Researcher: The target is a galectin, and the binder is a nanobody.
Target sequence: MASRFVLVKADVHCSWSKAPPRYRVYVNDELFAERTWIWRDVYLEENLQITADVGDYVISFHLIKPHRAELRVENVRVDIGPGHIVNGSTLRITE
Starting nanobody sequence: DVQLVESGGGLVQPGGSLRLSCAASGRDFSRYVTGWFRQAPGKAREFVVAIFEGTTAKDAVSLEGRFTISRDNAKNTVYLQINSLRPEDTAVYYCASVLVEDGYFGPGEDDFDYWGQGTLVTVSS

In silico complex, binder last:
């Protein structure tokens, strides 16, 4: 099977009260990225550059040690490449 | 020091598109947040969008997805693609950057240290 390139975008919102939290992005339980929320008064558009074979891949976001922090992820979508999002969080890579 | 040079501005009709470029000089540019502000005549300079690593920082105020930022690290260049241009997009567009260190970063002018000279975008029929 040949790998395909897919650009996945997601809108990430974070609220926190003491220190900016860190969060992780997983693709089928493999750590894909880890970021520190360095921002005030904005949301992030994540740009996930994924290369994988045809198939289904669960994309998940996890706060690390969330002391009064909340992470909300919306609008997960494919911007480039042969795929689409099913059930809001699963990347289905097609031919 | 970082130097930023914008290009790509001009006169366009409503509904048109432009791509602005911001060429950066300096070392370790990947460690910088780089973004775009704009200033319409008689108005304050406002945040448009910024990019850092694999994420794009956007103001909570919607720009309807018409502005797309991208970065080419090999060329130390950041781009702003503006689609479906409207007369209210008429402004001088500024590239700005700041080194990411220990701190929190926001969409204000005071959060950015380095600025280009600006490039004028005029949208009129």
């Amino acid at each position: 099977m040949a790998s395909r390139f897919v650009l996945v975008k997601a809108d990430v919102h974070c609220s926190w009260s003491k220190a900016p939290p860190r969060y992780r992005v997983y693709v089928n339980d493999e750590l894909f990225a880890e970021r520190t929320w360095i921002w005030r008064d904005v949301y992030l558009e994540e740009n996930l550059q994924i290369t994988a074979d045809v198939g289904d891949y669960v994309i998940s976001f996890h706060l690390i040690k969330p002391h009064r922090a909340e992470l909300r992820v919306e609008n997960v979508r494919v911007d480039i490449g042969p795929g689409h999002i099913v059930n809001g969080s699963t990347l289905r890579i097609t031919e | 020091d970082v130097q930023l040079v914008e290009s790509g501005g001009g006169l366009v009709q409503p509904g048109g598109s432009l791509r602005l470029s911001c060429a950066a000089s300096g070392r370790d540019f990947s460690r910088y947040v780089t973004g775009w502000f704009r200033q319409a005549p008689g108005k304050a300079r406002e945040f448009v969008v910024a990019i850092f690593e694999g994420t794009t920082a956007k103001d909570a105020v919607s720009l309807e997805g018409r502005f797309t930022i991208s970065r080419d690290n090999a060329k130390n260049t950041v781009y702003l693609q503006i689609n479906s241009l409207r007369p209210e997009d008429t402004a001088v567009y500024y590239c700005a950057s700041v080194l990411v260190e220990d701190g929190y970063f926001g969409p204000g002018e005071d959060d950015f240290d380095y600025w280009g000279q600006g490039t004028l975008v005029t949208v009129s029929s």
All structures and binding outcomes discussed here are computed from modelled complexes of the two chains; none is measured. The first variant is T55V + F105Y, one swap in CDR2 and one in CDR3. What changes?

Modeller: The starting design has no pose the model trusts, so what Thr55 and Phe105 touch is unknown. With both swaps, predicted affinity is much higher, and a confident pose appears. Val55 now lies against the target's Arg35 and Leu44. Tyr105 packs against the target's Ile38 and Trp39, while its backbone hydrogen-bonds with the backbones of Ile38 and Arg40. Greasy and aromatic side chains plausibly suit this surface, but the pair doesn't show which swap matters more. Both are carried forward.

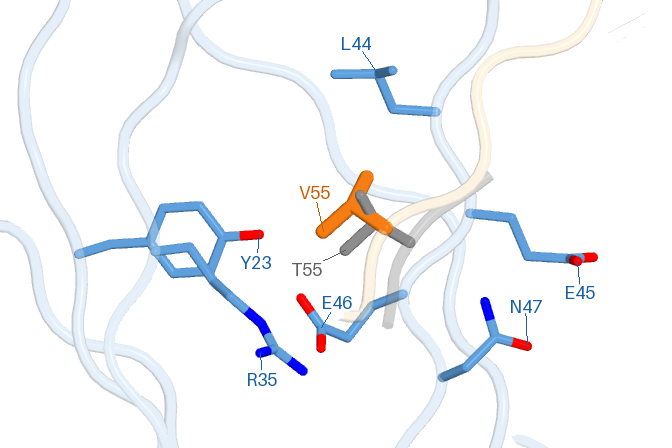
T55V in close-up, with the old side chain gray, the new one orange and target residues blue, including Arg35, Leu44 and Glu46. Throughout, dashed lines are the polar contacts of just the one model drawn; the description keeps to bonds found in a majority of the models.

Researcher: Next to Tyr105 in CDR3 is a glycine. What does G106Y do?

Modeller: Gly106 makes only slight contact with the target's Trp39 and Arg40. Replacing it with tyrosine is predicted to be strongly deleterious, and the model no longer settles on a placement. The large ring probably has no room here. Gly106 stays.

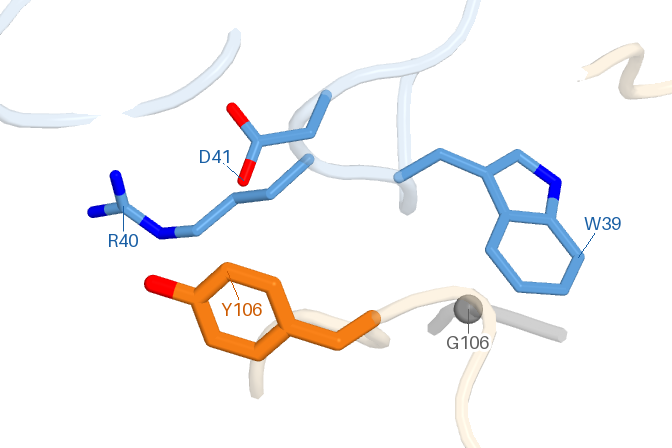
G106Y in close-up, near the target's Trp39, Arg40 and Asp41.

Researcher: And Y105D, which puts a charge where the new tyrosine sits?

Modeller: Tyr105 packs on Ile38 and Trp39 and pairs through its backbone with Ile38 and Arg40. With aspartate, predicted affinity is much lower and the confident pose is gone. A small charged group is likely a poor replacement for an aromatic ring against two hydrophobic residues. The best design so far keeps Tyr105.

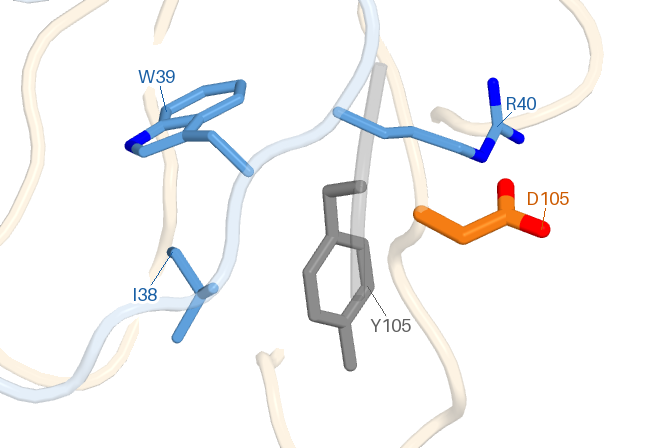
Y105D laid onto the earlier design's pose, with the target's Ile38, Trp39 and Arg40.

Researcher: One position earlier in CDR3, what about Y104I?

Modeller: Tyr104 rests on the target's Pro20 and Ile38. The swap is predicted to be highly beneficial. Ile104 reaches Trp16, Pro20, Trp39 and Arg40, and elsewhere Phe52 gains packing on Trp39 and Lys58 on Tyr43. There are costs too: Gly54 and Thr56 each lose a hydrogen bond to Asn47, and Leu63 leaves Tyr43. A compact hydrophobic side chain seems to fit better among these loop residues. Y104I joins the best design so far.

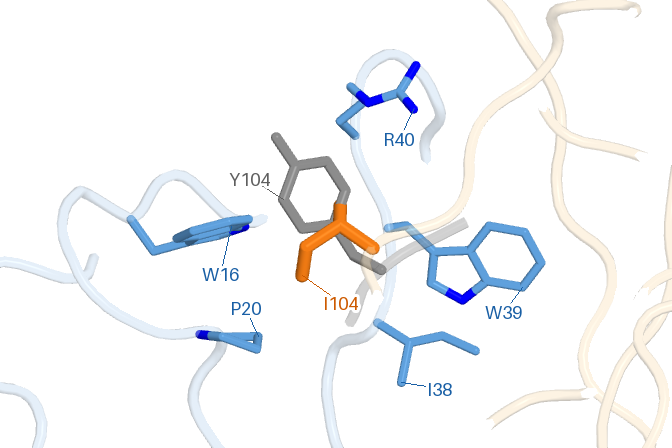
Y104I in close-up, with the target's Trp16, Pro20, Ile38, Trp39 and Arg40.

Researcher: Further along the same loop, does P107V keep the contact?

Modeller: Pro107 packs on the target's Asp41 and Val42. With valine, predicted affinity is much lower, and no reliable pose remains. Valine is also hydrophobic, so the loss may come from giving up proline's stiff backbone. The proline is kept.

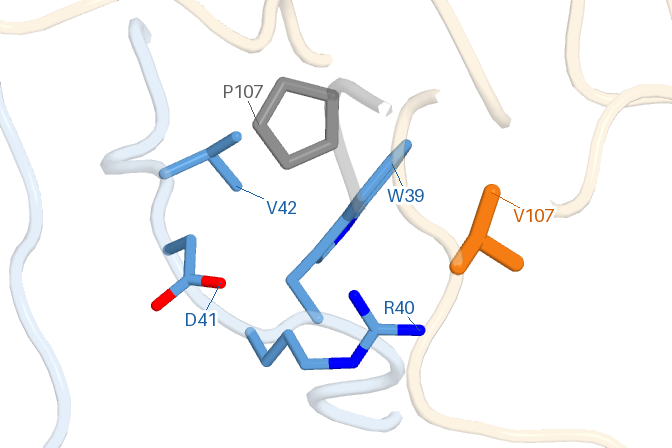
P107V laid onto the earlier design's pose, near the target's Trp39, Arg40, Asp41 and Val42.

Researcher: V100L, at the start of CDR3, is a gentle change. How does it fare?

Modeller: Val100 packs on the target's Ile38. Despite the similar chemistry, leucine is predicted to be strongly deleterious. Leu100 has only a light touch on Ile38, and Ile104 loses its packing on Trp16. The slightly larger side chain may disturb a tight fit. Val100 remains.

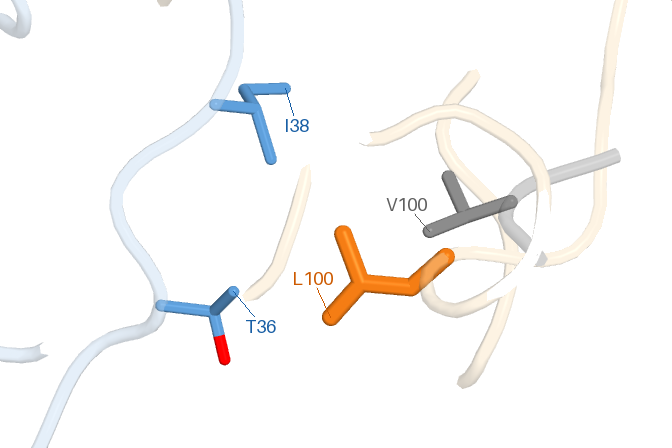
V100L in close-up, with the target's Thr36 and Ile38.

Researcher: In CDR2, what happens with K58I + D59M, which removes two charges?

Modeller: Lys58 forms a salt bridge with the target's Glu45, packs on Tyr43 and Glu45, and pairs with Tyr43 backbone to backbone. Asp59 only grazes Asp41, Val42 and Tyr43. Together the swaps bring much lower predicted affinity. Ile58 packs on Trp37 and Leu44 instead, Met59 has no lasting contact, and Gly54 loses its hydrogen bond to Asn47. Losing the salt bridge is a likely cause, though the swaps aren't separated. Neither is kept.

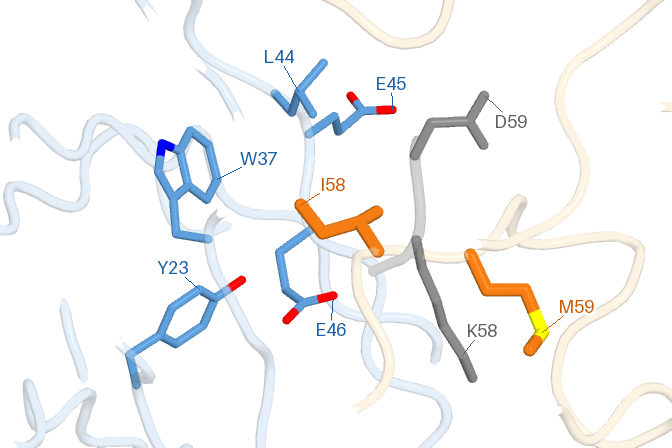
K58I + D59M, with the old binder laid onto the new pose, near the target's Trp37, Leu44 and Glu45.

Researcher: Then D59Y + G103R, one swap in CDR2 and one in CDR3?

Modeller: Both old residues sit at the margin: Asp59 grazes Asp41, Val42 and Tyr43, and Gly103 grazes Ile38. The pair is predicted to be neutral. Tyr59 and Arg103 still make only slight contacts, which fits the small effect, although Phe52 loses its packing on Trp39. With no gain, the best design so far is unchanged.

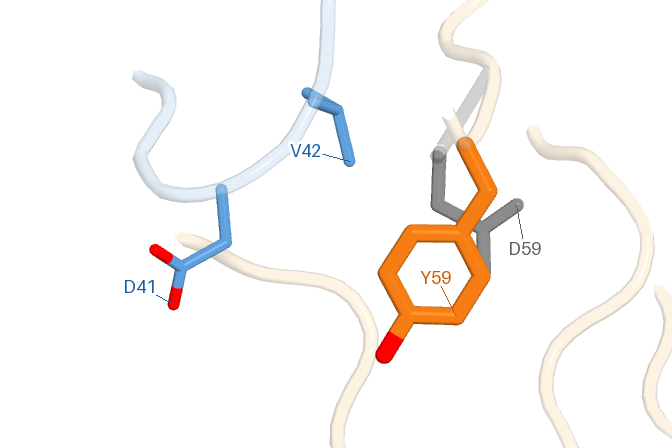
D59Y in close-up, with the target's Asp41 and Val42.

Researcher: What if two aromatic residues change, as in F52I + Y105F?

Modeller: Phe52, in CDR2, packs on the target's Ile38 and Trp39, and Tyr105 covers the same two residues. Predicted affinity is much lower for this variant. Phe105 keeps every contact listed for Tyr105, but Ile52 only brushes Trp39, Val100 loses Ile38 and Ile104 loses Trp39. Losing the ring at position 52 may be the larger problem, but the pair doesn't prove it. Both original residues stay.

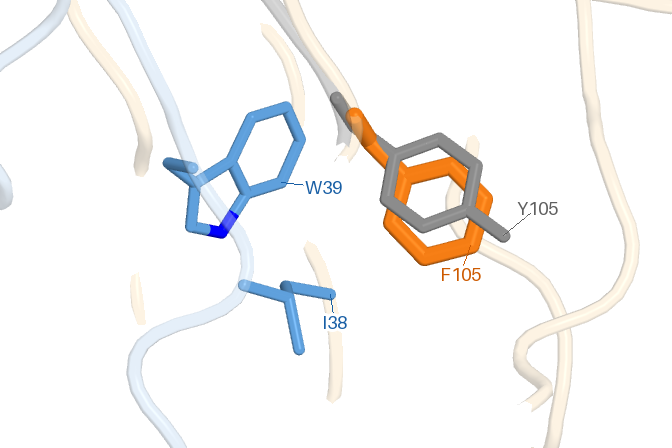
Y105F in close-up, with the target's Ile38 and Trp39.

Researcher: Back in CDR2, is A57G + D59E any easier to accommodate?

Modeller: Ala57 packs on the target's Trp39 and Val42, while Asp59 has its slight contacts with Asp41, Val42 and Tyr43. The variant is predicted to be strongly deleterious. Gly57 barely meets Arg35, and Glu59 moves onto Leu44. Glycine has no side chain to fill alanine's place, which may matter, but the effects can't be split. Neither swap is carried forward.

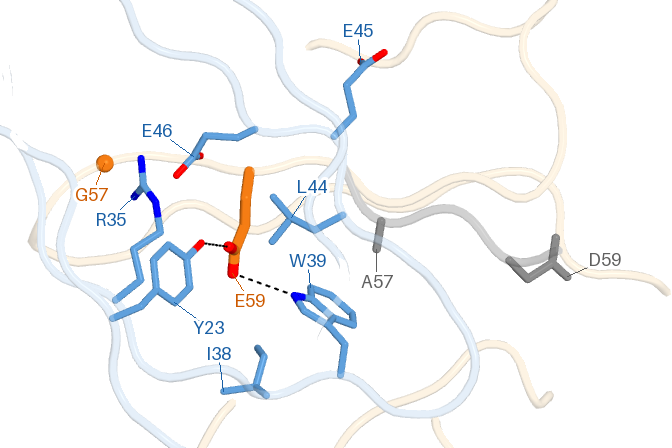
A57G + D59E, with the old binder laid onto the new pose, near the target's Arg35, Trp39, Val42's neighbour Leu44 and Glu45.

Researcher: Tyrosine at 106 was a big change. Is G106A, the smallest possible addition, different?

Modeller: Gly106 still has only its slight contact with Trp39 and Arg40. Even so, predicted affinity is much lower with alanine, and the confident pose disappears. Since one methyl group is enough, this spot probably needs glycine's small size or its backbone freedom. Gly106 stays.

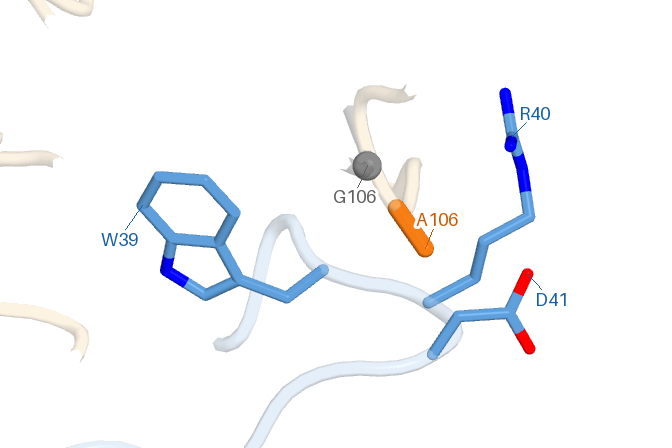
G106A laid onto the earlier design's pose, near the target's Trp39, Arg40 and Asp41.

Researcher: How about charges at both neighbouring CDR3 positions, I104D + Y105R?

Modeller: Ile104 packs on Trp16, Pro20, Trp39 and Arg40; Tyr105 packs on Ile38 and Trp39, with backbone pairing to Ile38 and Arg40. The pair is predicted to be strongly deleterious, with no dependable pose. Charged groups probably suit this hydrophobic patch badly. Y105D alone already points that way for 105, while I104D isn't isolated. Both residues are retained.

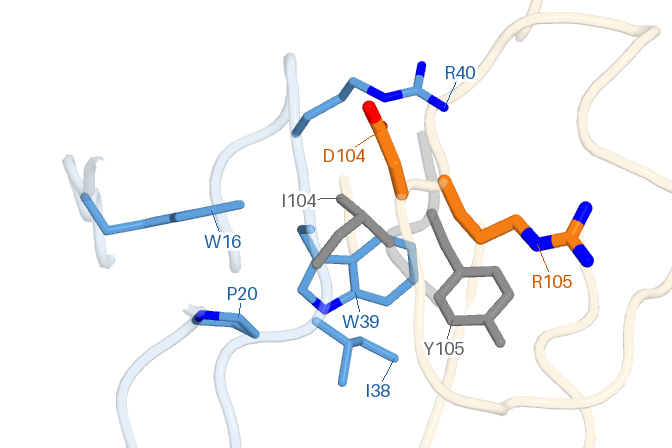
I104D + Y105R laid onto the earlier design's pose, with the target's Trp16, Pro20, Ile38, Trp39 and Arg40.

Researcher: What about filling in two glycines, with G54T + G103V?

Modeller: Gly54, in CDR2, uses its backbone to hydrogen-bond to the target's Asn47; Gly103 just grazes Ile38. Predicted affinity is much lower, and the pose is lost. The added bulk may be unwelcome at either site, or both. The two glycines remain.

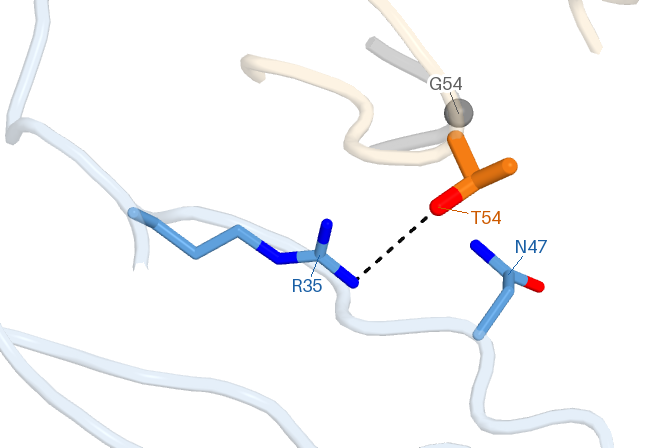
G54T in close-up, with the target's Arg35 and Asn47.

Researcher: And D28T + I104P, which pairs a CDR1 swap with one in CDR3?

Modeller: Asp28 has no steady contact with the target, while Ile104 packs on Trp16, Pro20, Trp39 and Arg40. The variant is predicted to be strongly deleterious. Thr28 also touches nothing steadily, and Pro104 keeps only Trp16 and Arg40. Ala50 gains Trp39 as Phe52 loses it. The smaller contact at 104 is the likelier cause, though D28T isn't tested alone. Neither swap is kept.

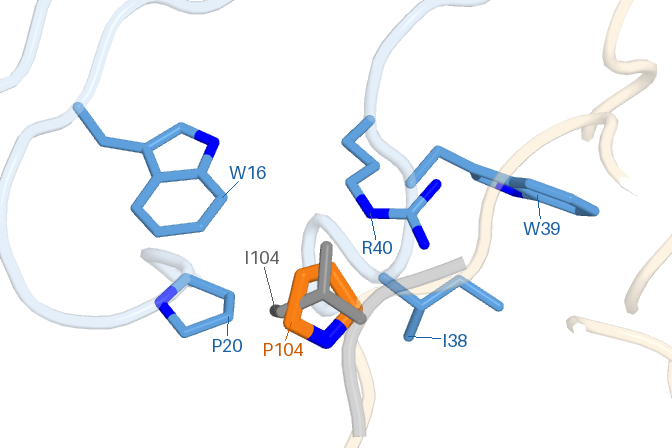
I104P in close-up, with the target's Trp16, Pro20, Ile38, Trp39 and Arg40.

Researcher: Two more CDR2 swaps come together in G54S + T56V. What do they do?

Modeller: Gly54 has its backbone hydrogen bond to Asn47, and Thr56 pairs backbone to backbone with the target's Glu45. Predicted affinity is higher with both swaps. Ser54 keeps the old bond, adds backbone pairing with Asn47 and gains a hydrogen bond to Arg35. Val56 simply keeps its pairing with Glu45. A small polar side chain plausibly suits the site beside Arg35, but the pair shares the credit. Both swaps enter the best design so far.

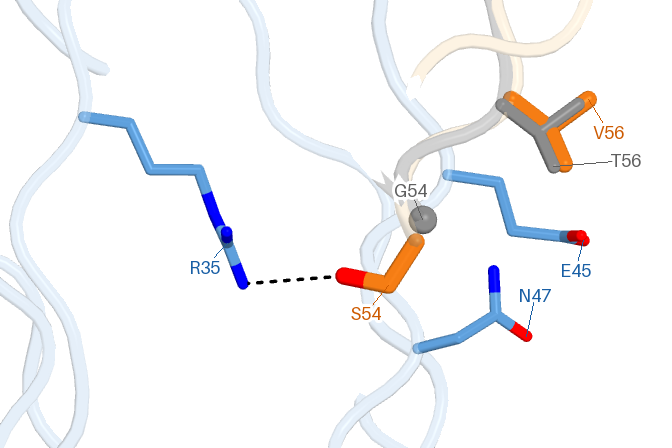
G54S + T56V in close-up, with the target's Arg35, Glu45 and Asn47.

Researcher: With those in place, what does A57N + G106I do?

Modeller: Ala57 packs on Trp39 and Val42, and Gly106 now touches only Arg40, lightly. The variant is predicted to be strongly deleterious, and no trusted pose is left. The extra bulk at 106 is a probable cause, given G106Y and G106A; what A57N adds is unclear. Both old residues stay.

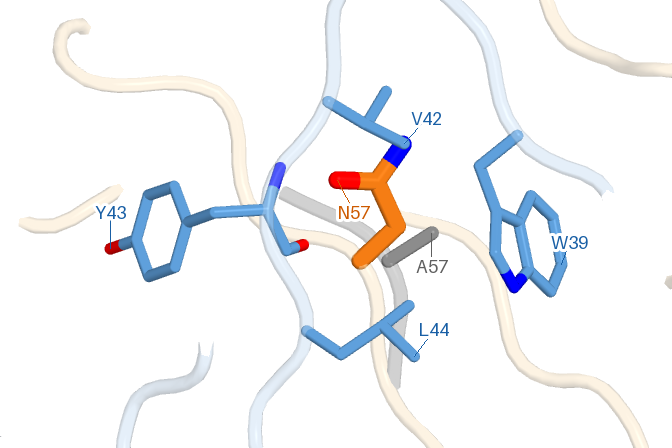
A57N laid onto the earlier design's pose, near the target's Trp39, Val42, Tyr43 and Leu44.

Researcher: And S54V + G103A?

Modeller: Ser54 hydrogen-bonds to Arg35 and has two backbone links to Asn47; Gly103 grazes Ile38. Predicted affinity is much lower. Val54 keeps just one backbone bond to Asn47. Ala103 gains contacts with Ile38 and Trp39, and Val33, Phe47 and Pro107 also pick up packing, but Phe52 and Val100 lose Ile38 and Val55 loses Glu46. Valine can't replace serine's polar bond to Arg35, which may outweigh the gains, though G103A could contribute. Neither swap is adopted.

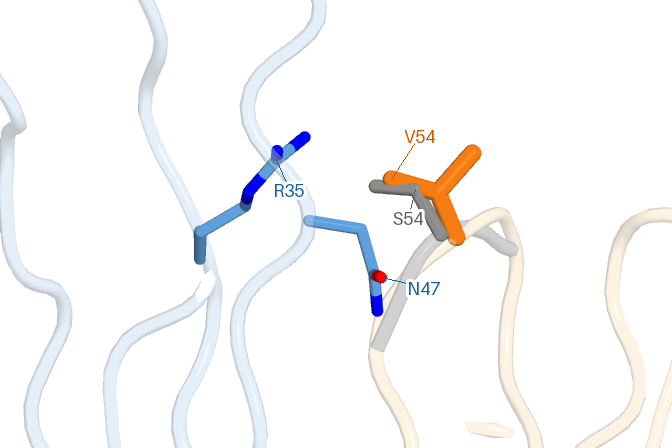
S54V in close-up, with the target's Arg35 and Asn47.

Researcher: Which design comes out on top, and what does this target want from a binder?

Modeller: The overall best carries T55V, F105Y, Y104I, G54S and T56V, with much higher predicted affinity than the start.
Final sequence: DVQLVESGGGLVQPGGSLRLSCAASGRDFSRYVTGWFRQAPGKAREFVVAIFESVVAKDAVSLEGRFTISRDNAKNTVYLQINSLRPEDTAVYYCASVLVEDGIYGPGEDDFDYWGQGTLVTVSS

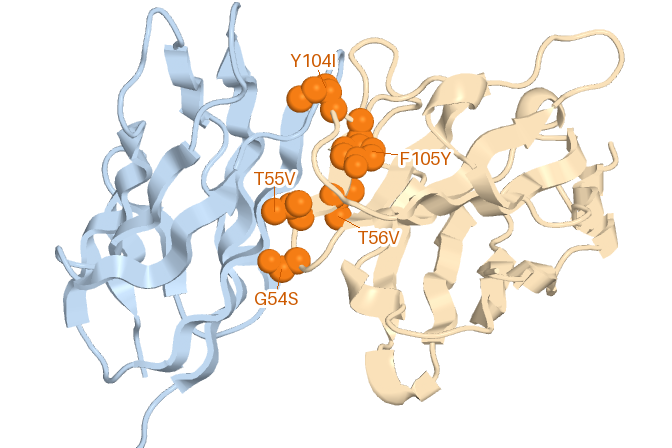
The whole final complex, with the target pale blue, the binder pale orange and the side chains that differ from the start shown as orange spheres.

Modeller: In CDR3, the predictions favor a hydrophobic, non-proline residue at 104, set among Trp16, Pro20, Ile38, Trp39 and Arg40, and an aromatic one at 105, over Ile38 and Trp39. Tyrosine is the safer choice there, since phenylalanine appears only in a losing pair and the unplaced start. They also favor Val100, Pro107 and an unchanged Gly106, where every replacement fares badly.

In CDR2, they favor a small polar residue at 54, near Arg35 and Asn47, and valine at 55, against Arg35, Leu44 and Glu46. Position 56 works mainly through its backbone. Phe52, Ala57 and a positive charge at 58, facing Glu45, also look worth keeping, though each was changed only alongside another residue. Position 59 sits at the edge, and its results are mixed.

What to avoid is charge at 105, and probably at 104, along with added bulk at 106 and probably at 54. A new contact isn't enough by itself: several variants gain some and still have much lower predicted affinity.